Interviewer: The target is a DHHA1 domain-containing protein from Staphylococcus: MTDVEEEAAFLAEQVEHFNRERKDIVATITEEAMAMAETKVKKGDLFLLLAKENWHEGVLGIVASKIVETFALPTLILNIDREQNHAKGSARSIDQVSMFEILSAHQELTR

The starting minibinder is: QNENEIEFDPEVEEALFALAKELKGADRKEVIKNFKSALDDIEEVSPEVRKALAKIFKKVIKLLQ

In silico complex, binder last:
């Protein structure tokens, strides 16, 4: 029996724990952001600004991408640090806008 | 407490201006309604951040004219 084999197994377990934790963090924040975004989309929002405390800043870009993929609206996601009165986040634009939405906006502006 | 030293990451302001370009052609009244609703949500988290974002929002609205 070797201590090296036991240490390697322990390290592999630690890597797997970190991967699961990161996936859980992304999933949790995405679920929260999706719920917030859905409410705003139903209100007719053209731009999504989603903000909350204690969002992990390292994953907000991934979350913003998922929101844009789902709702096709420009999205800014912010983590707010109330102790420092500081906001940091990620933004994603849409790559394309449906032709119907473009035509509807144009007609309203042209009156 | 009354120190208005809200620190935005410079990227947030840049992102808001970049996203304003995505809103070209949109109804200006709806964009303003959108920002007011977003500011109400921010107020519940941090009134100080809300106040600072409102200043950026005014700049963004000028770009939509």
């Amino acid at each position: 029996m070797t201590d090296v084999e036991e240490e390697a197994a322990f390290l592999a377990e630690q890597v797997e724990h970190f991967n699961r934790e990161r996936k859980d963090i992304v999933a949790t924040i995405t679920e929260e952001a999706m719920a917030m975004a859905e409410t705003k989309v139903k209100k007719g929002d053209l731009f999504l600004l989603l903000a909350k405390e204690n969002w992990h800043e390292g994953v907000l870009g991934i979350v913003a991408s998922k929101i844009v993929e789902t709702f096709a609206l420009p999205t800014l996601i912010l983590n707010i640090d109330r102790e420092q009165n500081h906001a940091k986040g990620s933004a994603r634009s849409i790559d394309q806008v449906s032709m119907f939405e473009i035509l509807s906006a144009h007609q309203e502006l042209t009156r | 407490q009354n120190e208005n030293e809200i620190e935005f990451d410079p990227e947030v302001e840049e992102a808001l201006f970049a996203l304003a370009k995505e809103l070209k052609g949109a109804d200006r009244k709806e964009v303003i309604k959108n920002f007011k609703s977003a500011l109400d949500d921010i107020e519940e988290v941090s009134p100080e951040v809300r106040k600072a974002l409102a200043k950026i929002f005014k700049k963004v609205i000028k770009l939509l004219q």

Designer: All structures and effects here come from computer predictions, and none is confirmed by experiment.

Interviewer: What does I6V/E48L do? The binder's Ile6, in the opening loop, and Glu48, in helix 3, both lean on the target's Asn85.

Designer: It is expected to be a stronger binder and becomes the current lead. Val6 and Leu48 keep that contact. Uncharged leucine may fit there more easily than glutamate, but neither swap is tested alone.

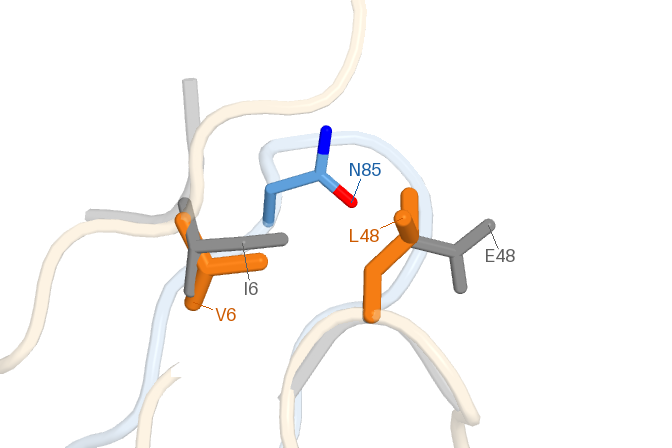
I6V/E48L beside Asn85, with old side chains gray, new ones orange and target residues blue. The close-ups each come from a single predicted structure, whose polar contacts are dashed; the text counts only contacts that most of the models share.

Interviewer: And F8Y/L23I? Phe8 in the loop rests on the target's Ala87, and Leu23 in helix 1 on its Leu46.

Designer: The pair is predicted to be harmful. Tyr8 only grazes Ala87, and Ile23 trades Leu46 for the target's Phe47. Either the added hydroxyl or the altered branching could spoil a snug hydrophobic fit.

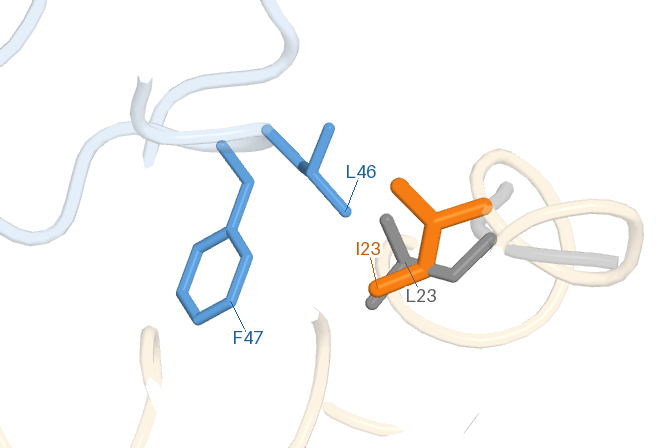
L23I with the target's Leu46 and Phe47.

Interviewer: In E7L/D9K/D41Q, Glu7 makes backbone hydrogen bonds with the target's Asn85 and Ala87, while Asp9 bonds likewise with Ala87 and touches Lys88. Asp41, in helix 2, forms a salt bridge with the target's Lys40.

Designer: A weaker binder is expected. Leu7 keeps its bonds and reaches the target's His86, but Lys9 loses its backbone bond and puts positive charge beside Lys88. Gln41 replaces the salt bridge with hydrogen bonds to Lys40 and the target's Ala51 backbone. Poorer charge matching may contribute.

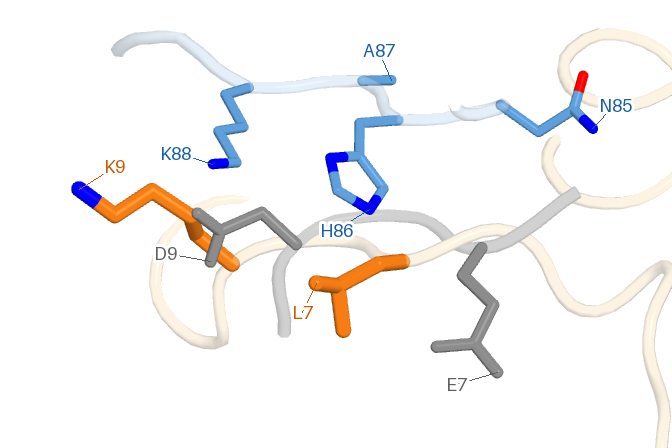
E7L/D9K along the target's Asn85, His86, Ala87 and Lys88.

Interviewer: What about L19P/D41T? Leu19, in helix 1, lies against the target's Phe47, and Asp41 has that salt bridge.

Designer: This is predicted to be very harmful. Pro19 has no lasting target contact, Thr41 offers Lys40 only a hydrogen bond, and Asp9 loses its backbone bond. Proline lacks the amide hydrogen a helix needs, so distortion is plausible.

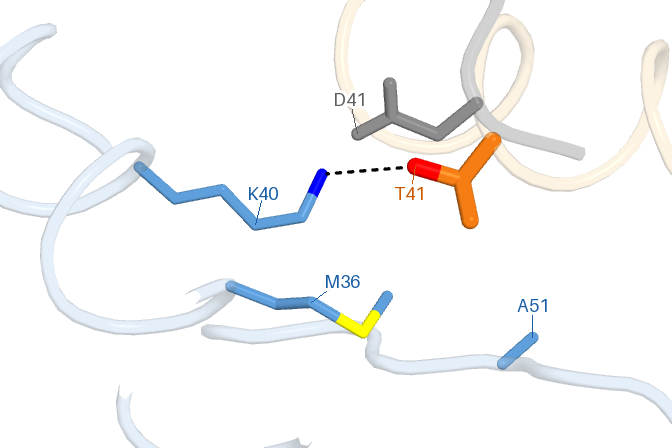
D41T near the target's Met36, Lys40 and Ala51.

Interviewer: F17Y/A38S changes Phe17, which stays off the target in helix 1, and Ala38, which meets the target's Leu49 from helix 2.

Designer: It is predicted to be harmless but no improvement, so the current lead stands. Tyr17 remains off the interface, and Ser38 is apparently small enough to fit against Leu49 too.

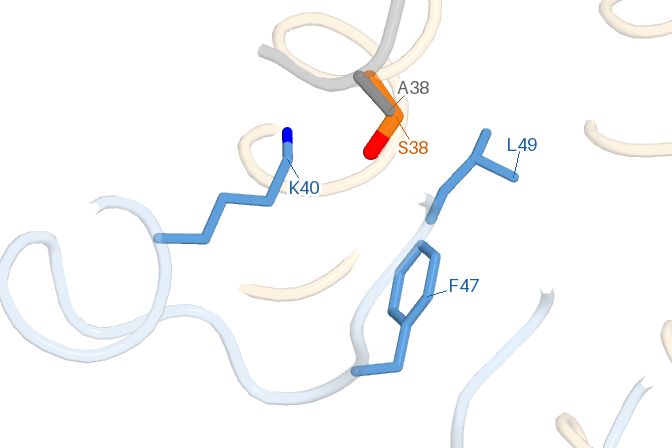
A38S among the target's Lys40, Phe47 and Leu49.

Interviewer: How about E7R/D9S? These loop residues pair their backbones with the target strand at Asn85 and Ala87.

Designer: The swaps are predicted to be helpful, giving a new current lead. The pairing survives, and Arg7 touches the target's His86. Nearby, the binder's Glu11 gains contacts with the target's Ser90 and Ala91, and Glu14 with its Met99. Leu7 also reaches His86 in a mutant predicted to be weaker, so that contact is no guarantee. Small Ser9 may help the loop settle.

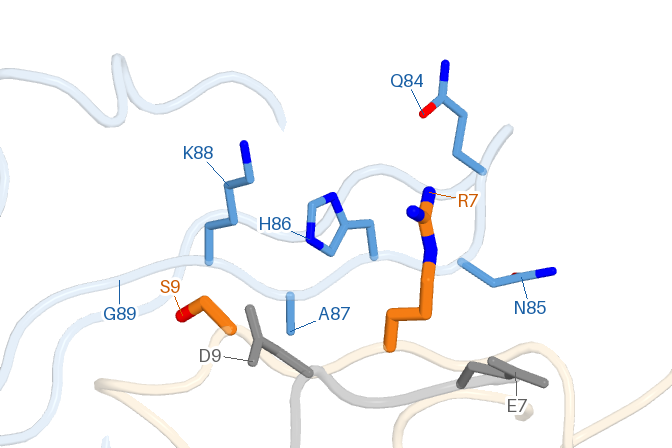
E7R/D9S beside the target stretch from Gln84 to Gly89.

Interviewer: Consider R7Q/L19E/L63A. Arg7 pairs with that strand, Leu19 touches the target's Phe47, and Leu63 in helix 3 brushes its Leu109.

Designer: A much weaker binder is expected. The prediction finds no reliable docking arrangement, so contacts cannot explain it. Putting charge at hydrophobic position 19 is one suspect.

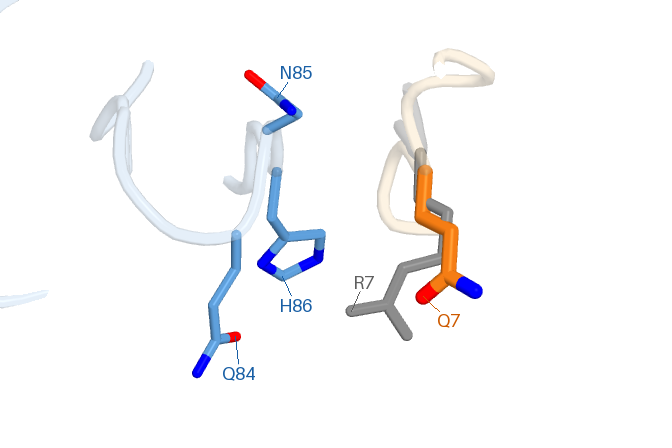
R7Q with the target's Gln84, Asn85 and His86.

Interviewer: What happens with F8Y/I42L? Phe8 sits on the target's Ala87, and Ile42 in helix 2 spans its Leu49 and Ile80.

Designer: The predicted harm is large. Tyr8 holds Ala87 this time, but Leu42 loses Ile80, and the recent Glu11 and Glu14 contacts vanish. Isoleucine's shape may matter, although both Tyr8 mutants fare badly, leaving the cause uncertain.

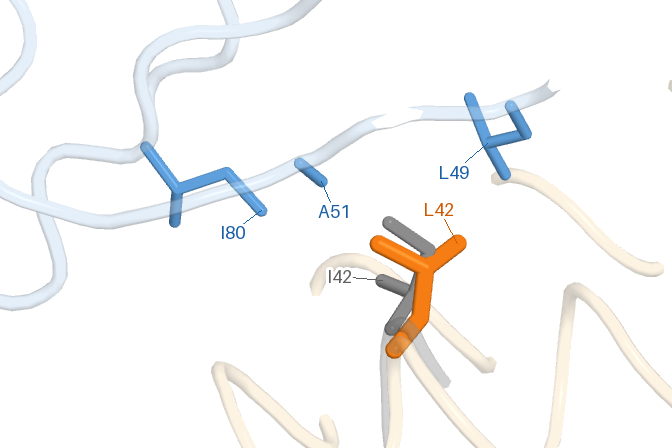
I42L facing the target's Leu49, Ala51 and Ile80.

Interviewer: Take A15G/E30A/K33R. Ala15 in helix 1 skims the target's Leu76, Ala91 and Ile94. In helix 2, Glu30 skims its Leu46, and Lys33 has no regular partner.

Designer: This mutant is expected to be a stronger binder and takes over as the current lead. The swapped residues still contribute little contact. Elsewhere, Ser9 bonds to the target's Gly89 backbone, Leu19 reaches its Leu76 and Glu22 its Ser93, while Val12, Glu14 and Lys21 shed contacts. Glycine may let helix 1 reseat, but no swap can be singled out.

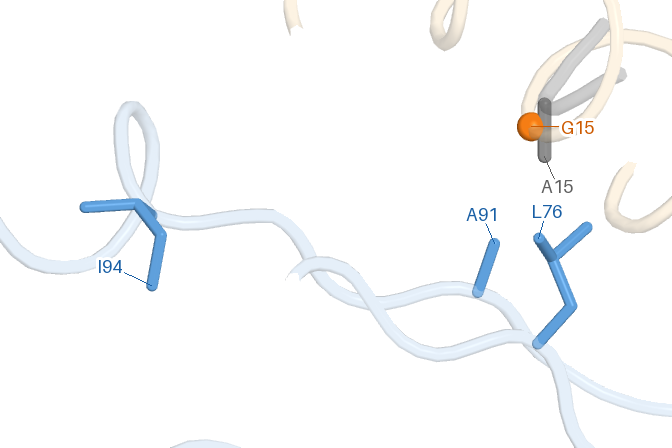
A15G near the target's Leu76, Ala91 and Ile94.

Interviewer: And E22A/N34Q? Glu22 in helix 1 touches the target's Pro74 and Ser93, near its similarly charged Asp95. Asn34 in helix 2 hydrogen bonds to the target's Asp45 and the backbone of its Leu46 and Phe47.

Designer: Together they are predicted to be very harmful. Ala22 loses hold of the target. Gln34 keeps the backbone bonds but loses the one to Asp45, and Leu19 slides from the target's Leu76 to Pro74. These losses may outweigh any relief of charge repulsion.

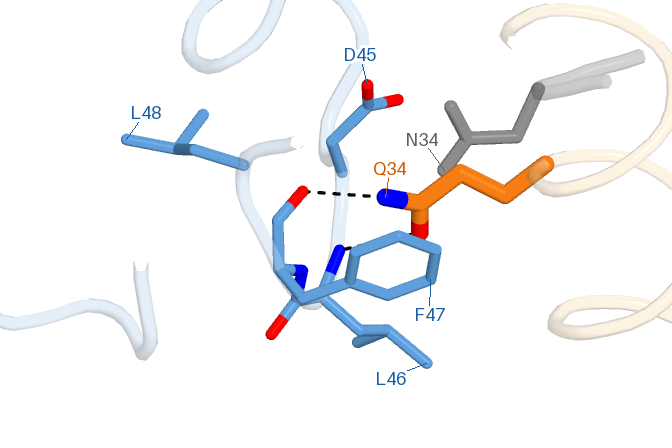
N34Q at the target's Asp45, Leu46, Phe47 and Leu48.

Interviewer: N34Q/K55R pairs the same swap at the Asp45 partner with one at Lys55, a helix 3 residue clear of the target.

Designer: Expect a far weaker binder. Arg55 stays clear too, while the Asp45 bond disappears and Leu19 shifts as before. Glutamine's extra methylene probably pushes the amide out of position.

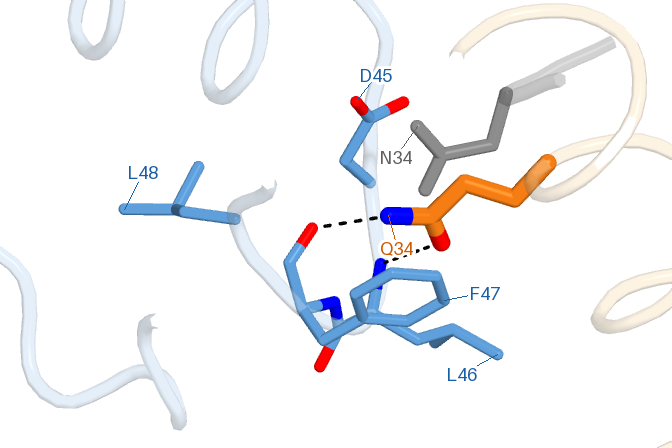
N34Q against the target stretch from Asp45 to Leu48.

Interviewer: What of F8Q/E22N/F35M? Phe8 meets the target's Ala87, Glu22 its Pro74 and Ser93, and Phe35 in helix 2 its Phe47.

Designer: The combination is predicted to be harmful. Asn22 gains a bond to the target's Ile94 backbone, and Met35 retains Phe47. However, Gln8 hardly reaches Ala87, and its neighbors Arg7 and Ser9 lose bonds to the target's Asn85 and Gly89. Phe8's ring may steady the loop.

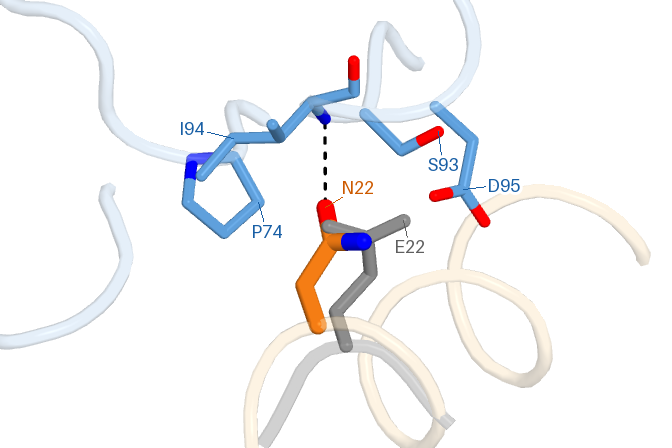
E22N with the target's Pro74, Ser93, Ile94 and Asp95.

Interviewer: In N34Q/V49M, Asn34 bonds to the target's Asp45, and Val49 in helix 3 rests against its Ile80.

Designer: This is expected to be a much weaker binder. Met49 keeps Ile80 and extends to the target's His86 and Ala87, but Gln34 again misses the Asp45 bond, the likelier problem.

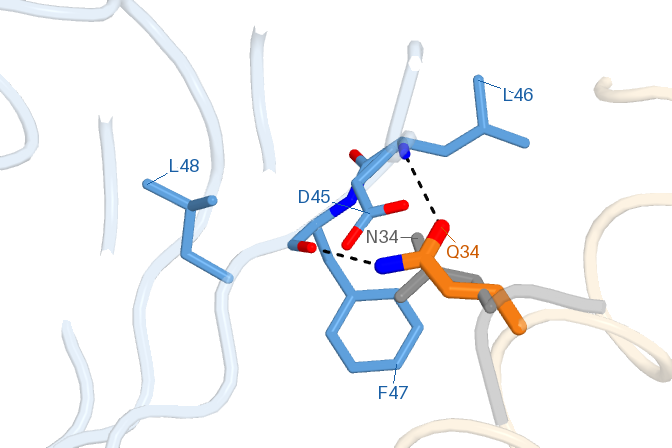
N34Q beside the target's Asp45, Leu46 and Phe47.

Interviewer: And E5N/V49M? Glu5 in the loop just brushes the target's Asn85, and Val49 has its Ile80 contact.

Designer: The predicted effect is neutral, and the current lead stays. Asn5 remains marginal. Met49 spreads across the target's Asn85, His86 and Ala87, while the binder's Ile42 loses Ile80, perhaps an even trade. That tolerance points to Gln34 as the trouble in the previous mutant.

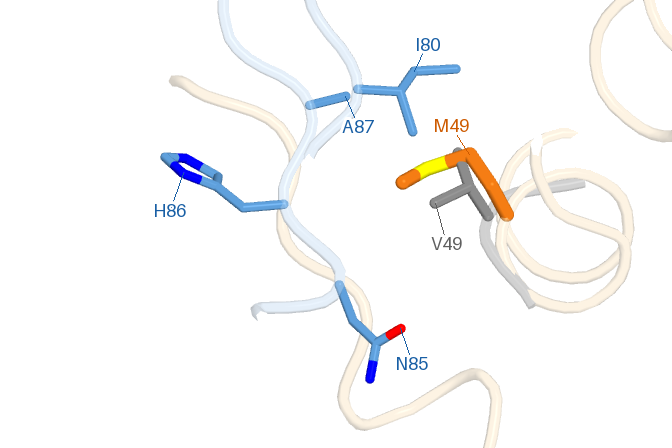
V49M with the target's Ile80, Asn85, His86 and Ala87.

Interviewer: How does E11D/V45A fare? Glu11 in helix 1 now only skirts the target's Gly89, Ser90 and Ala91. Val45 in helix 2 touches its Glu53 and Ile80, with a backbone bond to its Arg82.

Designer: It is predicted to be strongly harmful. Asp11 is similarly peripheral, while Ala45 retains only Ile80. Valine's bulk may position this end of the helix, though the aspartate could share the blame.

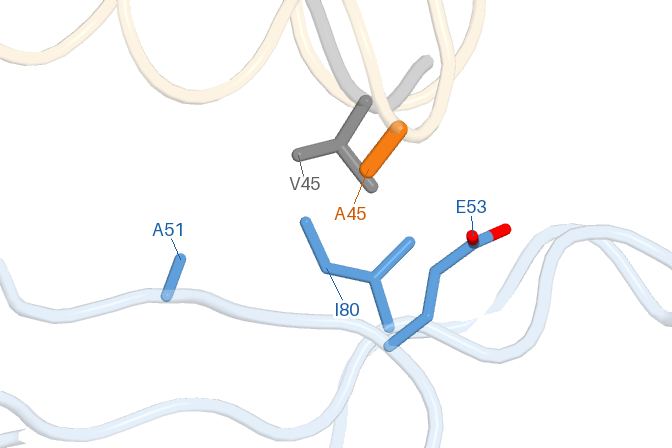
V45A near the target's Ala51, Glu53 and Ile80.

Interviewer: E22F/I42K changes Glu22, on the target's Pro74 and Ser93, and Ile42, on its Leu49 and Ile80.

Designer: A far weaker binder is expected. Phe22 keeps only Pro74, Lys42 finds no stable partner, and the binder shifts, pulling Leu19 and Leu23 off the target's Leu76 and Leu46. Lysine's charge probably suits that hydrophobic patch poorly.

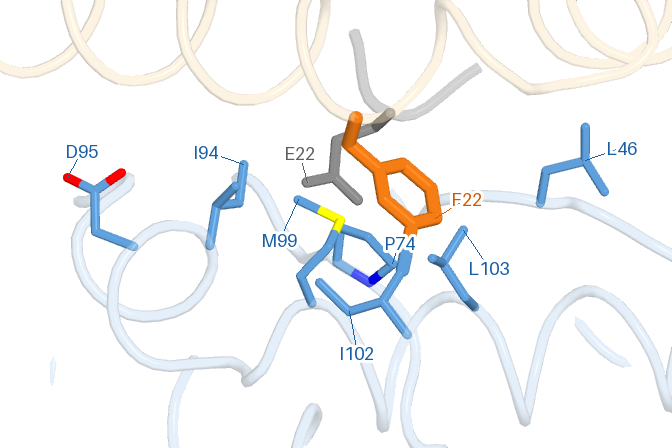
E22F among target residues including Pro74, Ile94, Asp95 and Met99.

Interviewer: What about V12Y/E22H/N34F? Val12 in helix 1 nestles against the target's Leu78, Lys88 and Gly89, Glu22 meets its Pro74 and Ser93, and Asn34 bonds to its Asp45 loop.

Designer: These swaps are predicted to be very harmful. No trustworthy placement emerges, so any reason is a guess. Tyrosine may crowd valine's space, and phenylalanine cannot make asparagine's side-chain hydrogen bonds.

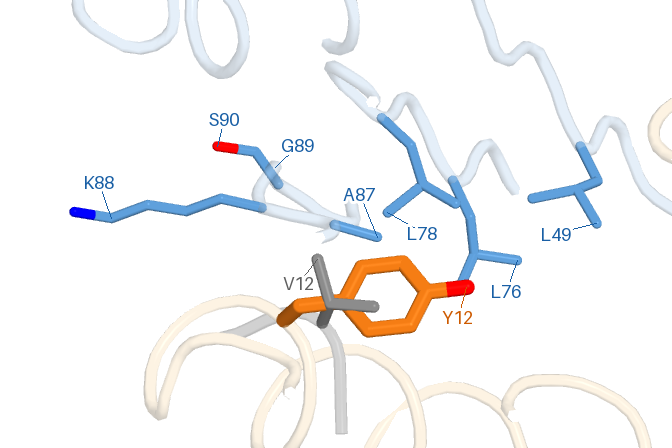
V12Y among target residues including Leu76, Leu78, Lys88 and Gly89.

Interviewer: And S9D/N34Q? Ser9 touches the target's Lys88 and bonds to the backbone of its Ala87 and Gly89, while Asn34 holds its Asp45.

Designer: This is expected to be a much weaker binder. Asp9 loses the Gly89 bond, and Gln34 the Asp45 bond. Every Gln34 mutant suffers a large predicted drop, which implicates that swap and leaves Asp9's share unknown.

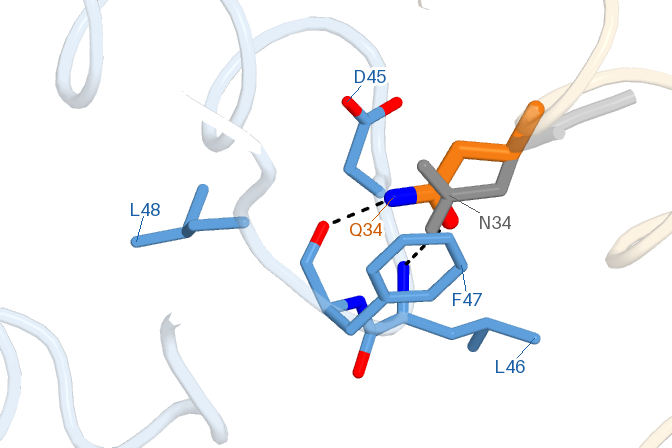
N34Q with the target's Asp45 through Leu48.

Interviewer: Which design comes out best overall?

Designer: The current lead, carrying I6V/E7R/D9S/A15G/E30A/K33R/E48L, is expected to be a much stronger binder than the start, with a confidently predicted interface: QNENEVRFSPEVEEGLFALAKELKGADRKAVIRNFKSALDDIEEVSPLVRKALAKIFKKVIKLLQ

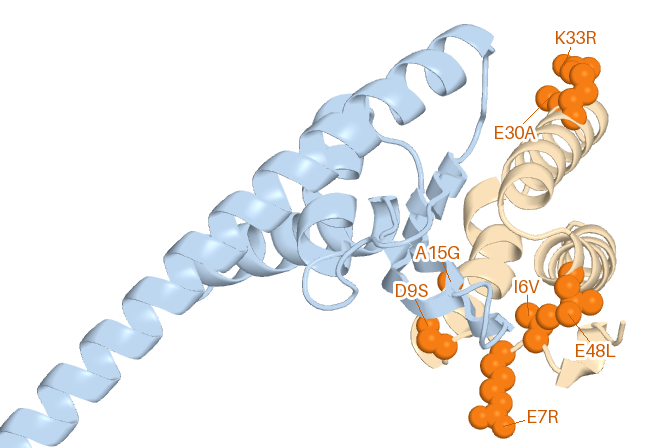
The final complex, with the target pale blue, the binder pale orange and changed side chains as orange spheres.

Interviewer: What does this target want from a binder?

Designer: The predictions favor a loop whose backbone at positions 7 and 9 pairs with the target's Asn85 and Ala87, with Arg7, Phe8 and a small Ser9. They favor hydrophobic side chains over the target's Leu46, Phe47, Leu49, Leu76, Leu78 and Ile80, supplied by the binder's Val12, Leu16, Leu19, Leu23, Phe35, Ile42, Val45 and Phe57. Positions 38 and 49 appear to tolerate serine and methionine, respectively.

Among polar contacts, the best evidence supports Asn34, whose short amide bonds to the target's Asp45 and neighboring backbone. Asp41, opposite the target's Lys40, and Glu22, at its Pro74 and Ser93, also look worth keeping.

The predictions argue against lengthening Asn34, placing proline or charge at 19, replacing Phe8 or Ile42, and shrinking Val45. Since swaps always come in groups, those warnings about single positions remain inferences.